# Antibody substitutions at the surface of a HicB-like antitoxin

The target is a bacterial HicB-like antitoxin from a toxin-antitoxin system, possibly a single domain of a larger protein. The site spans several β-strands, an acidic helix and nearby loops. The binder is an antibody Fv.

Target sequence: MSDQFSYPVKLTKQKEGGYLVQFPDLAEAITQGENLEDALNEAMDCLEEAIAHRMAKKLDIPMPSQRKRCKYITLSTTFAVKTALYLAMREKKLNNTSLARKLGCNEKEIRRLLDPHYNSKLPRIEEALNKLGKKLEVHVVSF

Starting Fv: VH: QVQLQQSGPELVKPGASVKISCKASGYTFPFFMVSWVKQRPGEGPEWIGRIFAEVGIKSSTGKFKDKATLTADKSSNTAYIHLSSLTSEDSAVYFCARMRASGRDDYWGQGTTLTVSS VL: DIQMTQSPASLSASVGEAVTITCRLSENGPSRWAWYQQKQGKSPQLLVYRHYRLSEGVPSRFSGSGSGTQFSLKINSLQPEDFGTYYCQHHLLPIYTFGGGTKLEIK

Structure prediction before any mutation:
């Protein structure tokens, strides 16, 4: 099964050091690093910011493509589950007000659930997903 | 040591254009984004836009779309902001900065004062 | 566009006191917060990034906190070198927005 929240990243090394970081699936997600470790850290931040921006602007978030010979950057668990909630809302064509009614809460709480930088309780996110016909599965892998 | 050295102060007349330079050293210039920031006296900084020289990608806010043009010269490790159709509203200090998506490791030029006066 | 309100606009405090500076967004949204200090005639200097992380060399008396639409910078045990203007910054790729500033004067 493809990983729904692991995006391929293109790292282009330069002869004098430094890396260009590009995400094929998210054209605006471009950054750079001074070395491989720095570039991977920048890649994570860049990916999360690009996804957060698309959610804030109510834009589409493409599923990760599958690419051979690429490194992959996996969204943090919090970003992943909140992205999943956002995508489920788009599939059902619901806005924050509509989801708030389904959950019996106010719209402010929905905005917090969708905010990747807000520390939401996992059971609350699961409840919201269940109301949208989605179920989370957790897989732990070696790397 | 990362350094951003900007060109000196400019005194220009309304309607003119100006080009401010930002020369980078101590890092691989084409592979890092350079941002430009405007700050009028007594006001907070205002982000204009950025340029990623290696791939030629630029972005800017809509406010500055027709006012500012960002360019870079990879051979001289220099970023430029070209400001056109100047008015007194354009009088400010202009900074270049190497900013990252993560927000860490900011590096700023010393600023260039632009005065638009009759 | 999301608007930011920084308060207070000016603040006077004694060495050794604690102060708090606050920024609010006009609406909720995913974003990253930073805090800058600017001395007169100098470029802004990063203090806090990604909400809570101190920039290299920044003393531990500085701390960031907040969630949702409200974020704060706290300075414990003010020192004479802490006077200047403080700006919050909101970052949502590729856009950066700065607050209007808080001028901190040491009595």
């Amino acid at each position: 099964m493809s990983d729904q929240f692991s995006y391929p990243v293109k790292l282009t090394k330069q002869k004098e050091g430094g890396y260009l970081v590009q995400f094929p699936d998210l054209a605006e997600a471009i950054t750079q690093g001074e070395n491989l470790e720095d570039a991977l850290n920048e890649a994570m931040d860049c990916l999360e910011e690009a996804i957060a921006h698309r959610m804030a602007k109510k834009l589409d978030i493409p599923m990760p493509s599958q690419r051979k010979r690429c490194k992959y950057i996996t969204l943090s668990t919090t970003f992943a589950v909140k992205t999943a909630l956002y995508l489920a809302m788009r599939e059902k064509k619901l806005n924050n007000t509509s989801l708030a009614r389904k959950l019996g809460c106010n719209e402010k709480e929905i905005r917090r659930l969708l905010d990747p930088h807000y520390n939401s309780k996992l059971p609350r996110i699961e409840e919201a997903l269940n109301k949208l016909g989605k179920k989370l599965e957790v897989h732990v892998v070696s790397f | 040591q990362v350094q951003l050295q900007q060109s000196g102060p400019e005194l220009v007349k309304p309607g003119a254009s100006v080009k401010i330079s930002c020369k980078a050293s101590g890092y691989t210039f084409p592979f890092f984004m350079v941002s430009w920031v405007k700050q009028r006296p007594g006001e907070g900084p205002e982000w204009i836009g950025r340029i990623f020289a290696e791939v030629g990608i630029k972005s800017s806010t809509g406010k500055f779309k027709d006012k500012a043009t960002l360019t870079a010269d990879k051979s001289s490790n220099t970023a430029y902001i070209h400001l056109s159709s100047l008015t007194s509203e354009d009088s400010a200090v202009y900074f270049c900065a190497r900013m990252r998506a993560s927000g860490r490791d900011d590096y700023w030029g010393q600023g260039t004062t632009l005065t638009v006066s009759s | 566009d999301i608007q930011m309100t920084q308060s207070p606009a000016s603040l006077s405090a004694s060495v050794g006191e604690a102060v708090t500076i606050t920024c609010r967004l006009s609406e909720n949204g995913p974003s990253r917060w930073a805090w800058y200090q600017q001395k007169q005639g100098k470029s802004p200097q990063l203090l806090v990034y990604r909400h809570y992380r101190l920039s290299e060399g920044v003393p531990s008396r500085f701390s960031g906190s907040g969630s949702g639409t409200q974020f704060s910078l706290k300075i414990n045990s003010l020192q004479p070198e802490d006077f200047g203007t403080y700006y919050c910054q909101h970052h949502l790729l590729p856009i950066y927005t700065f607050g209007g500033g808080t001028k901190l004067e040491i009595k």

All structures and outcomes here are computed, and no affinity has been measured. Binder residues carry the prefix H: (heavy chain) or L: (light chain), and target residues carry none. Numbering is sequential along each chain and follows no antibody scheme. Each design is built from and compared with the parent, the best design up to that point.

In the starting model, H:F31, H:F32 and H:F52 rest on strand residues Q14, Q32 and I30, respectively. Arginines from both chains pair with the target's acidic residues, and L:L92 and L:L93 lie near H53.

## 1. H:R104W/L:N28Q/L:S31N

With H:R104W/L:N28Q/L:S31N, predicted binding is essentially unchanged. In CDR-H3, tryptophan gives up the salt bridges of H:R104 to D38 and E42. In CDR-L1, L:Q28 remains peripheral, while L:N31 forms a backbone hydrogen bond with H117. The Fv also repositions, bringing H:V55 against E28, so gains and losses may cancel. The starting design remains the parent.

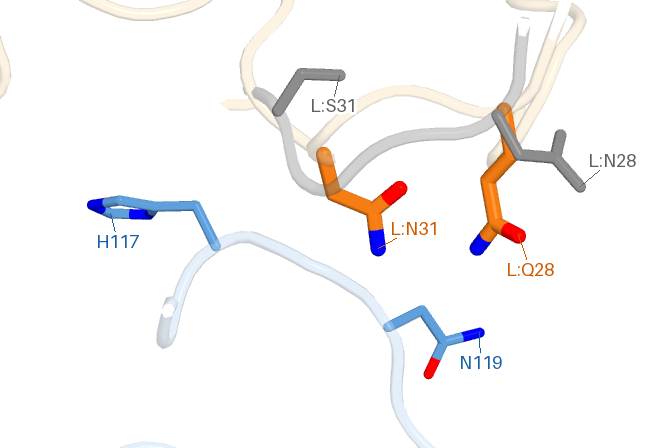
L:N28Q/L:S31N near H117 and N119, with the old binder overlaid on the new pose, old side chains in gray, new ones in orange and target residues in blue. Throughout, dashed lines are the polar contacts of just the one model drawn; the description keeps to bonds found in a majority of the models.

## 2. L:P30F/L:R32G/L:H91N

L:P30F/L:R32G/L:H91N greatly improves predicted binding. The proline in CDR-L1 only grazes D115 and H117, whereas L:F30 nestles among A52, M55, A56, L114, D115 and P116 and hydrogen-bonds to H117 through its backbone. L:G32 trades the arginine's salt bridges to D45, E48 and E49 for a backbone hydrogen bond to E49, which L:N91 also brushes.

The Fv settles differently, with L:N28 bonding to D115 and L:R50 reaching E49. Burial of an aromatic ring in a largely nonpolar pocket is a plausible source of the gain, although no substitution is tested alone. This design becomes the parent.

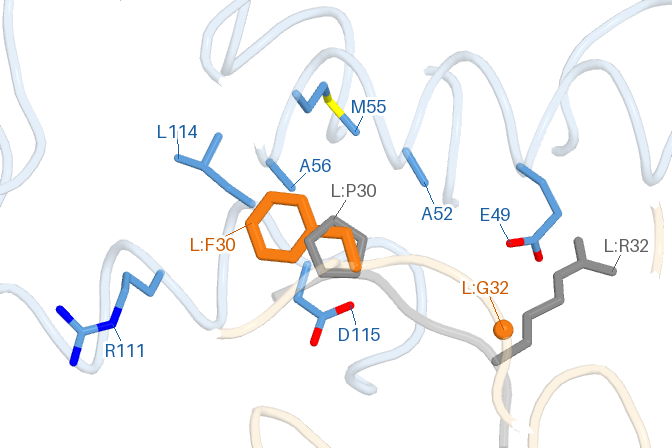
L:P30F/L:R32G with E49, A52, M55, A56, R111, L114 and D115.

## 3. H:P30R/H:F52M/L:G29R

Predicted binding is about the same after H:P30R/H:F52M/L:G29R. In CDR-H2, methionine keeps the phenylalanine's contacts with L20 and I30 and exchanges T31 for Q32, suggesting that a flexible hydrophobic side chain can serve here. H:R30 stays marginal, like the proline it replaces. L:R29 approaches the positively charged K57 without an evident net cost. The parent is retained.

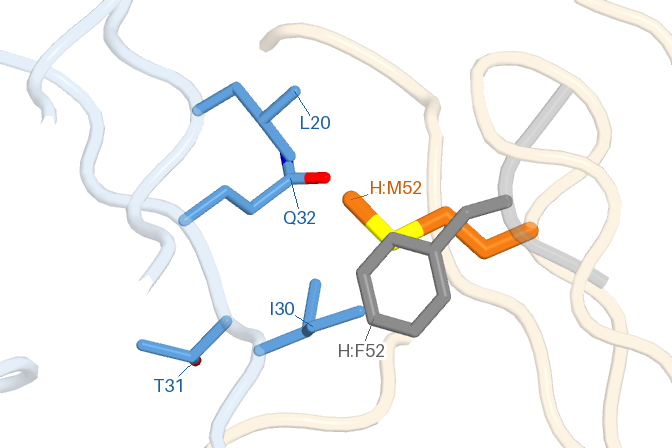
H:F52M with L20, I30, T31 and Q32.

## 4. H:M99N/H:R104P

The pair H:M99N/H:R104P sharply reduces predicted binding. H:N99 adds only a glancing contact with Q32, and proline removes the salt bridge from H:R104 to D45. Nearby, H:A101 leaves C46 and H:S102 loses its hydrogen bond to E42, although new salt bridges form elsewhere. Since the starting design tolerates tryptophan at this position, proline's constraint on the CDR-H3 backbone may matter more than the lost charge. Neither substitution is kept.

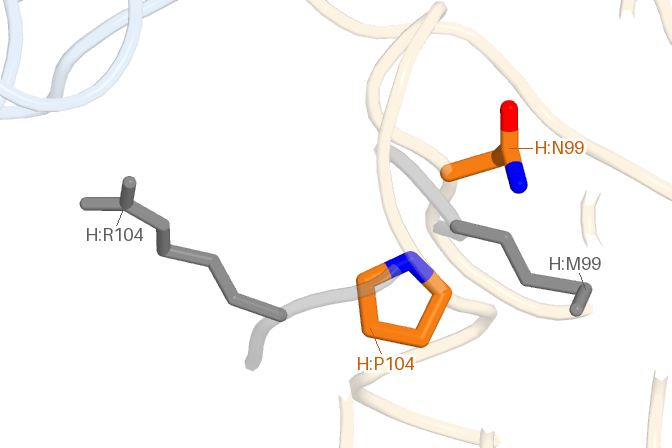
H:R104P/H:M99N, with the old binder overlaid on the new pose and no target residue close enough to draw.

## 5. H:A101D/L:Y49R

H:A101D/L:Y49R reduces predicted binding. H:A101 sits against C46, a contact that aspartate fails to hold, probably because a carboxylate is unwelcome beside the acidic helix. H:D105 also comes close to the like-charged E34. At the framework position, L:R49 adds a salt bridge to D45 that the tyrosine cannot make, but the design is still dropped.

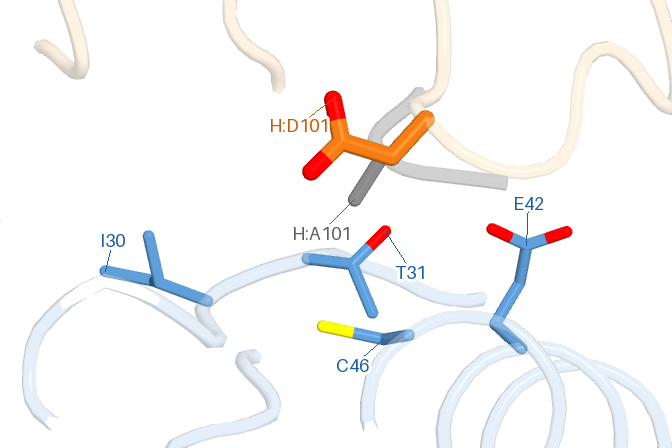
H:A101D with I30, T31, E42 and C46.

## 6. H:F52D/L:F30I/L:Y52F

For H:F52D/L:F30I/L:Y52F, predicted binding is greatly reduced. The complex cannot be modelled reliably, so the new contacts are unknown. In the parent, H:F52 covers L20, I30 and T31, L:F30 fills the pocket by M55, and L:Y52 only skims H117. Placing a charge on the first patch and a smaller, branched residue in the pocket could each be costly. The parent stands.

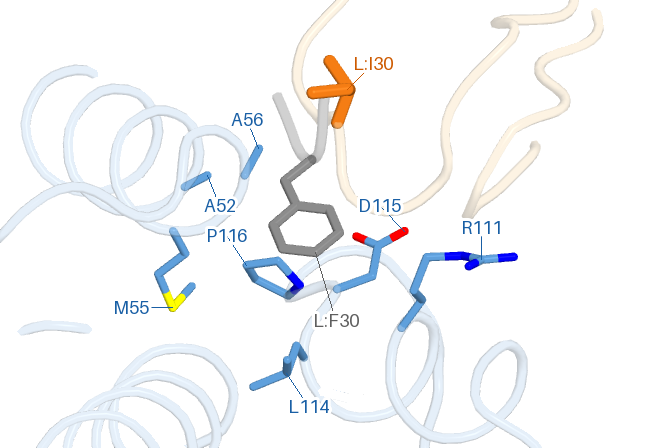
L:F30I overlaid on the parent's pose, with A52, M55, A56, L114 and P116.

## 7. H:F31M/H:F32Q/H:R100S

Combining H:F31M/H:F32Q/H:R100S reduces predicted binding. In CDR-H1, methionine loses the ring's contacts with T12, Q14 and L20, while H:Q32 still lies against the target's Q32. H:R100 bridges D38 and E42 and hydrogen-bonds to the backbone of Q32, interactions that the short, neutral serine cannot reproduce. Either loss could explain the result, and the design is set aside.

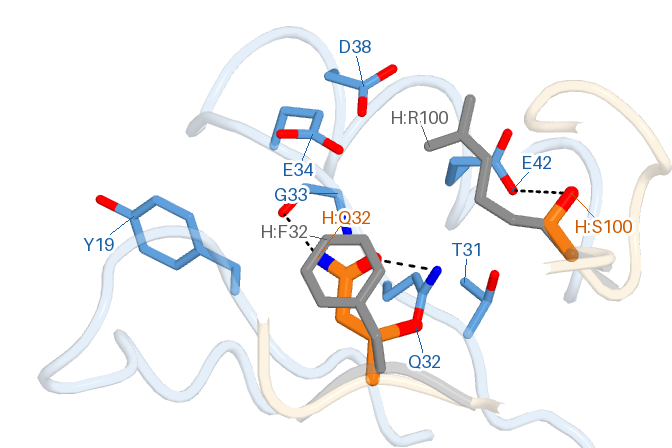
H:R100S/H:F32Q with Q32, E34, D38 and E42.

## 8. H:F52E/L:S31Y

Predicted binding is reduced by H:F52E/L:S31Y. Glutamate keeps L20 but loses I30 and T31, consistent with a nonpolar patch that accepts methionine more readily than an acid. L:Y31 lies against A52, H53 and A56, where serine makes only light contact. The added bulk either fails to compensate or is itself unfavorable. The parent is kept.

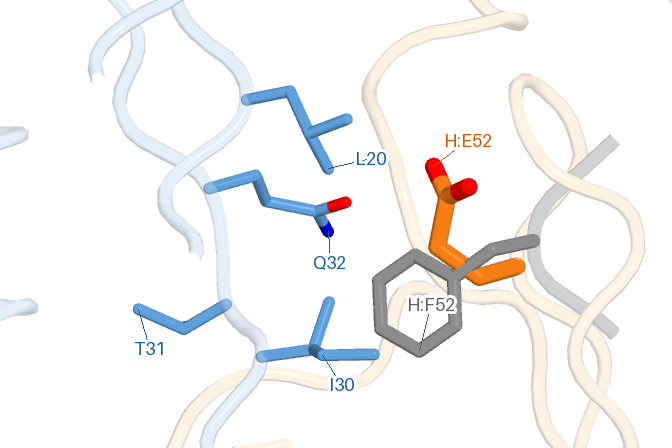
H:F52E with L20, I30, T31 and Q32.

## 9. H:F32Y/H:R100Q/L:G32D

With H:F32Y/H:R100Q/L:G32D, predicted binding is greatly reduced. H:Y32 keeps Q32 and extends to E34, but H:Q100 forfeits the salt bridges to D38 and E42. L:D32 replaces glycine's backbone hydrogen bond to E49 with a negative charge beside that glutamate. Removing a positive charge and adding a negative one probably both work against this acidic surface. None of the substitutions is carried forward.

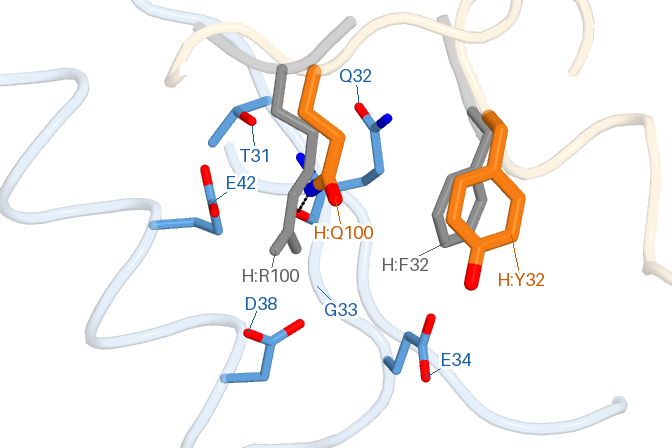
H:R100Q/H:F32Y with Q32, E34, D38 and E42.

## 10. L:N28K/L:R53K

L:N28K/L:R53K leaves predicted binding reduced. L:K28 loses the asparagine's hydrogen bond to D115 and lies against R111, where repulsion is likely. In CDR-L2, L:K53 preserves the arginine's charge but not its salt bridge to D45, perhaps because lysine is shorter and offers fewer hydrogen-bond donors. The parent stays in place.

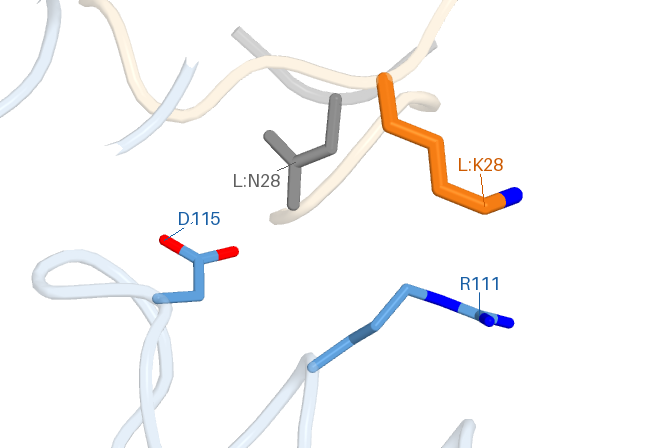
L:N28K with R111 and D115.

## 11. H:R104K/L:Y49K/L:L93I

Predicted binding is reduced in H:R104K/L:Y49K/L:L93I. H:K104 pairs with D38 instead of D45, and L:K49, like the tyrosine, finds no lasting partner. In CDR-L3, L:I93 keeps E49, exchanges A50 for E28 and C46, and gains a backbone hydrogen bond to H53. The cost may be indirect: L:R50 loses its salt bridges to D45 and E48, L:H51 leaves H117, and H:D105 approaches E34. The design is discarded.

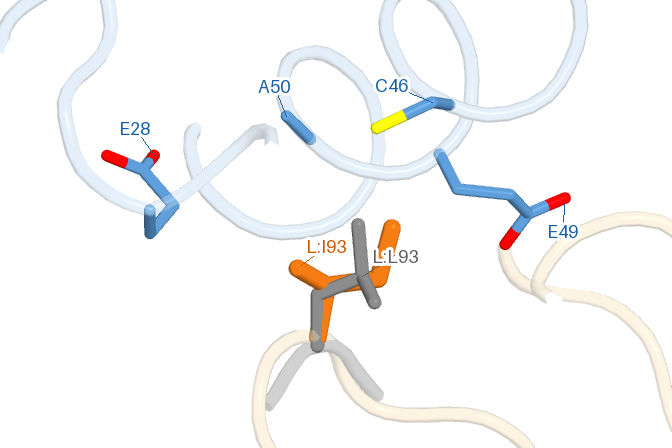
L:L93I with E28, C46, E49 and A50.

## 12. H:F31V/H:F52L

H:F31V/H:F52L has no appreciable effect on predicted binding. H:V31 keeps Q14 and reaches Y19 in place of T12 and L20, while H:L52 meets L20 and I30 more loosely than phenylalanine does. New contacts from H:T28 to E16 and G17, and from H:F32 to G33, may compensate. Neither position appears to require an aromatic ring. The parent is retained.

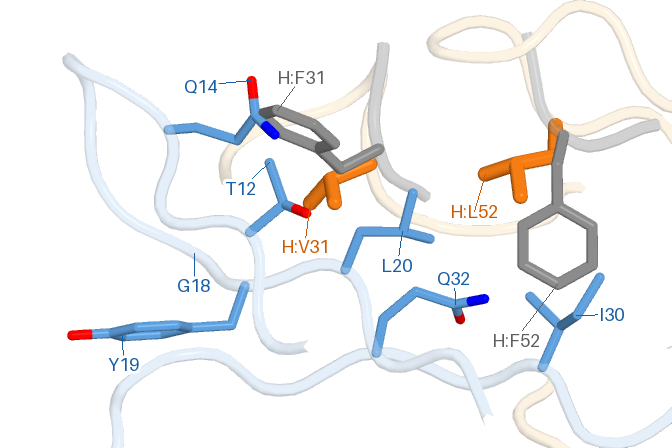
H:F31V/H:F52L with T12, Q14, Y19, L20 and I30.

## 13. H:P30R/H:R98Y

After H:P30R/H:R98Y, predicted binding is reduced. H:R30 engages Q14, E16 and Q32 more fully than proline, but H:F31 loses Q14 and H:F52 loses T31. H:Y98 rests on Q32 and gives up the arginine's salt bridge to E34. Because H:P30R is tolerated in design 3, the lost bridge is the likelier cause, though this is not isolated. Both substitutions are dropped.

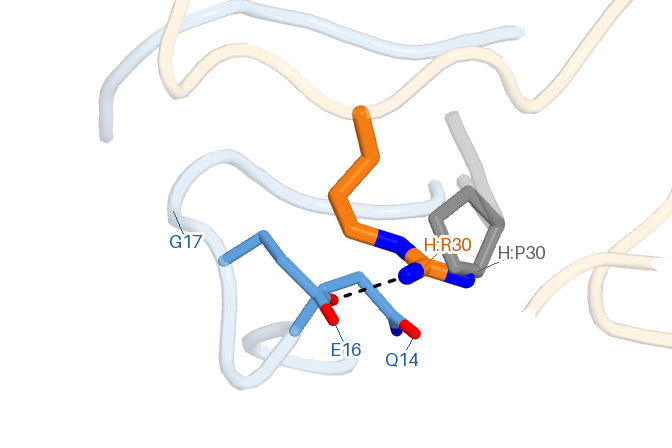
H:P30R with Q14, E16 and G17, with the old binder overlaid on the new pose.

## 14. H:A101L/L:H51S

Predicted binding is effectively unchanged by H:A101L/L:H51S. Leucine preserves the contact with C46, suggesting room for a larger nonpolar group, and L:S51 stays against H117 as histidine does. L:N28 loses its hydrogen bond to D115, but L:G68 supplies one from its backbone, and L:L93 gains H53. The parent stands.

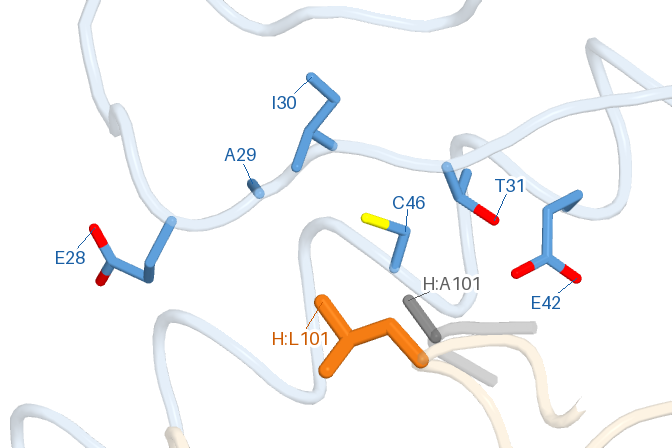
H:A101L with I30, T31, E42 and C46.

## 15. H:M99Q/L:S31A

H:M99Q/L:S31A improves predicted binding. Neither methionine nor glutamine at H:99 holds a persistent target contact, and L:A31 only brushes H117, whereas serine also grazes E49, A52 and H53. These direct contacts do not explain the gain.

A subtle rearrangement of the loops may be responsible. H:V55 gains I30, H:A101 gains D45, and H:S102 leaves E42 and D45 for a backbone hydrogen bond to E49, while H:R100 releases the backbone of Q32. This design becomes the parent.

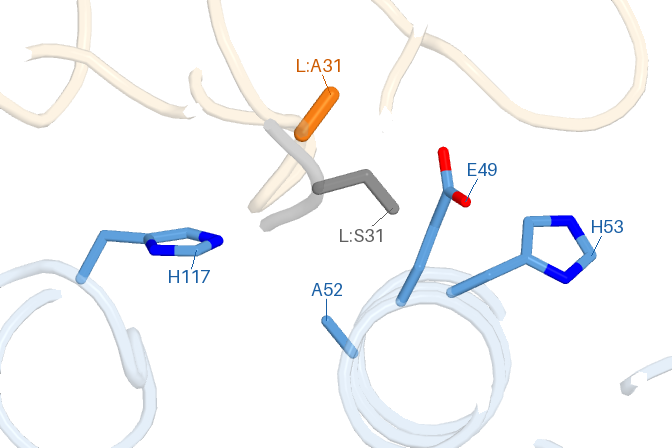
L:S31A with E49, A52, H53 and H117.

## 16. H:F32Y/H:A101G

With H:F32Y/H:A101G, predicted binding is reduced. H:Y32 stays against Q32 and trades a backbone hydrogen bond there for a bond to Q14. H:G101 bonds to Q32 but loses alanine's contacts with E42, D45 and C46. H:R98 also releases E34, and H:V55 leaves I30. Removing the methyl group may loosen CDR-H3 from the helix, although the tyrosine could share the blame. The parent is kept.

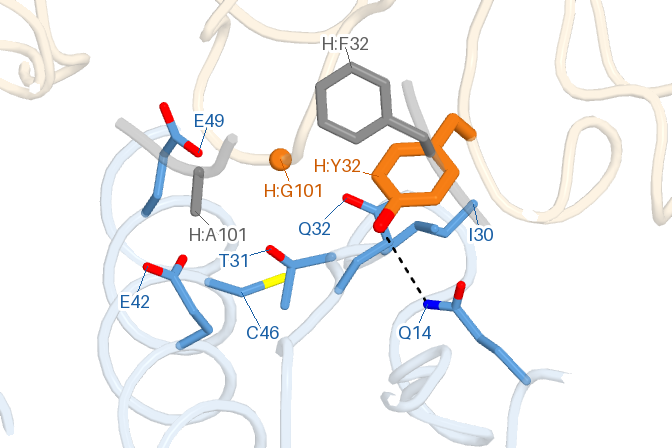
H:A101G/H:F32Y with Q14, Q32, E42 and C46.

## 17. H:I57F/L:N28R/L:Y96R

H:I57F/L:N28R/L:Y96R reduces predicted binding. H:F57 loses isoleucine's contact with I30. L:R28 gives up hydrogen bonds to R111 and D115 and, like lysine in design 10, places a positive charge against R111. L:R96 loses the tyrosine's hydrogen bond to E49 without forming a salt bridge. Each position loses an interaction, so the cause cannot be narrowed down, and the design is not adopted.

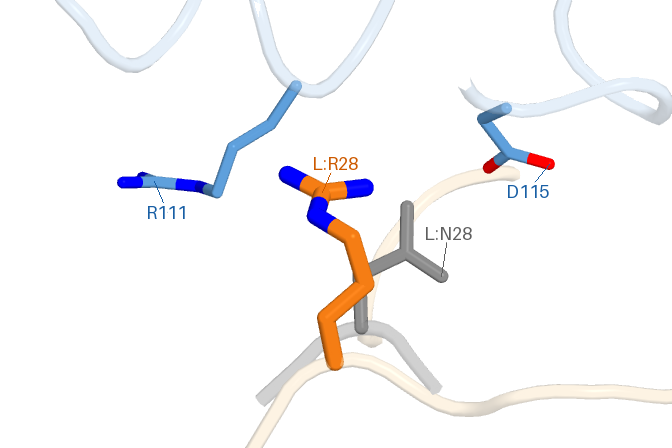
L:N28R with R111 and D115.

## The best design and what the target favors

Design 15 is the best overall, carrying H:M99Q and L:P30F/L:S31A/L:R32G/L:H91N. Its predicted binding is greatly improved over the start, and its interface is modelled with confidence.

Final Fv: VH: QVQLQQSGPELVKPGASVKISCKASGYTFPFFMVSWVKQRPGEGPEWIGRIFAEVGIKSSTGKFKDKATLTADKSSNTAYIHLSSLTSEDSAVYFCARQRASGRDDYWGQGTTLTVSS VL: DIQMTQSPASLSASVGEAVTITCRLSENGFAGWAWYQQKQGKSPQLLVYRHYRLSEGVPSRFSGSGSGTQFSLKINSLQPEDFGTYYCQHNLLPIYTFGGGTKLEIK

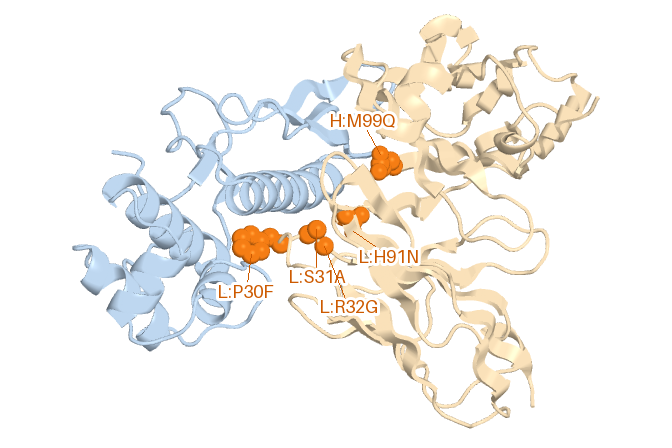
The final complex, with the target in pale blue, the binder in pale orange and side chains that differ from the start as orange spheres.

Because substitutions always occur in groups, preferences at single positions are inferences. The predictions favor a large aromatic residue at L:30, in the pocket formed by A52, M55, A56, L114 and P116, followed by small residues at L:31 and L:32. On the strands, they favor hydrophobic cover for L20 and I30. Phenylalanine, methionine or leucine serves at H:52, supported by H:V55 and H:I57. Phenylalanine or valine suits H:31, and phenylalanine remains preferred at H:32.

The acidic stretch favors well-placed arginines: H:R98 at E34, H:R100 at D38 and E42, and L:R50 and L:R53 at D45, with H:R104 apparently more replaceable. Alanine or leucine at H:101 covers C46, L:Y96 hydrogen-bonds to E49, and a neutral, polar residue at L:28 suits R111 and D115.

The predictions disfavor acidic residues at H:52, H:101 and L:32, basic residues at L:28, neutral replacements for H:R98 or H:R100, proline at H:104 and glycine at H:101. Positive charge appears useful only where it is well positioned, since neither adding it at L:49 or L:96 nor exchanging arginine for lysine yields an improved prediction.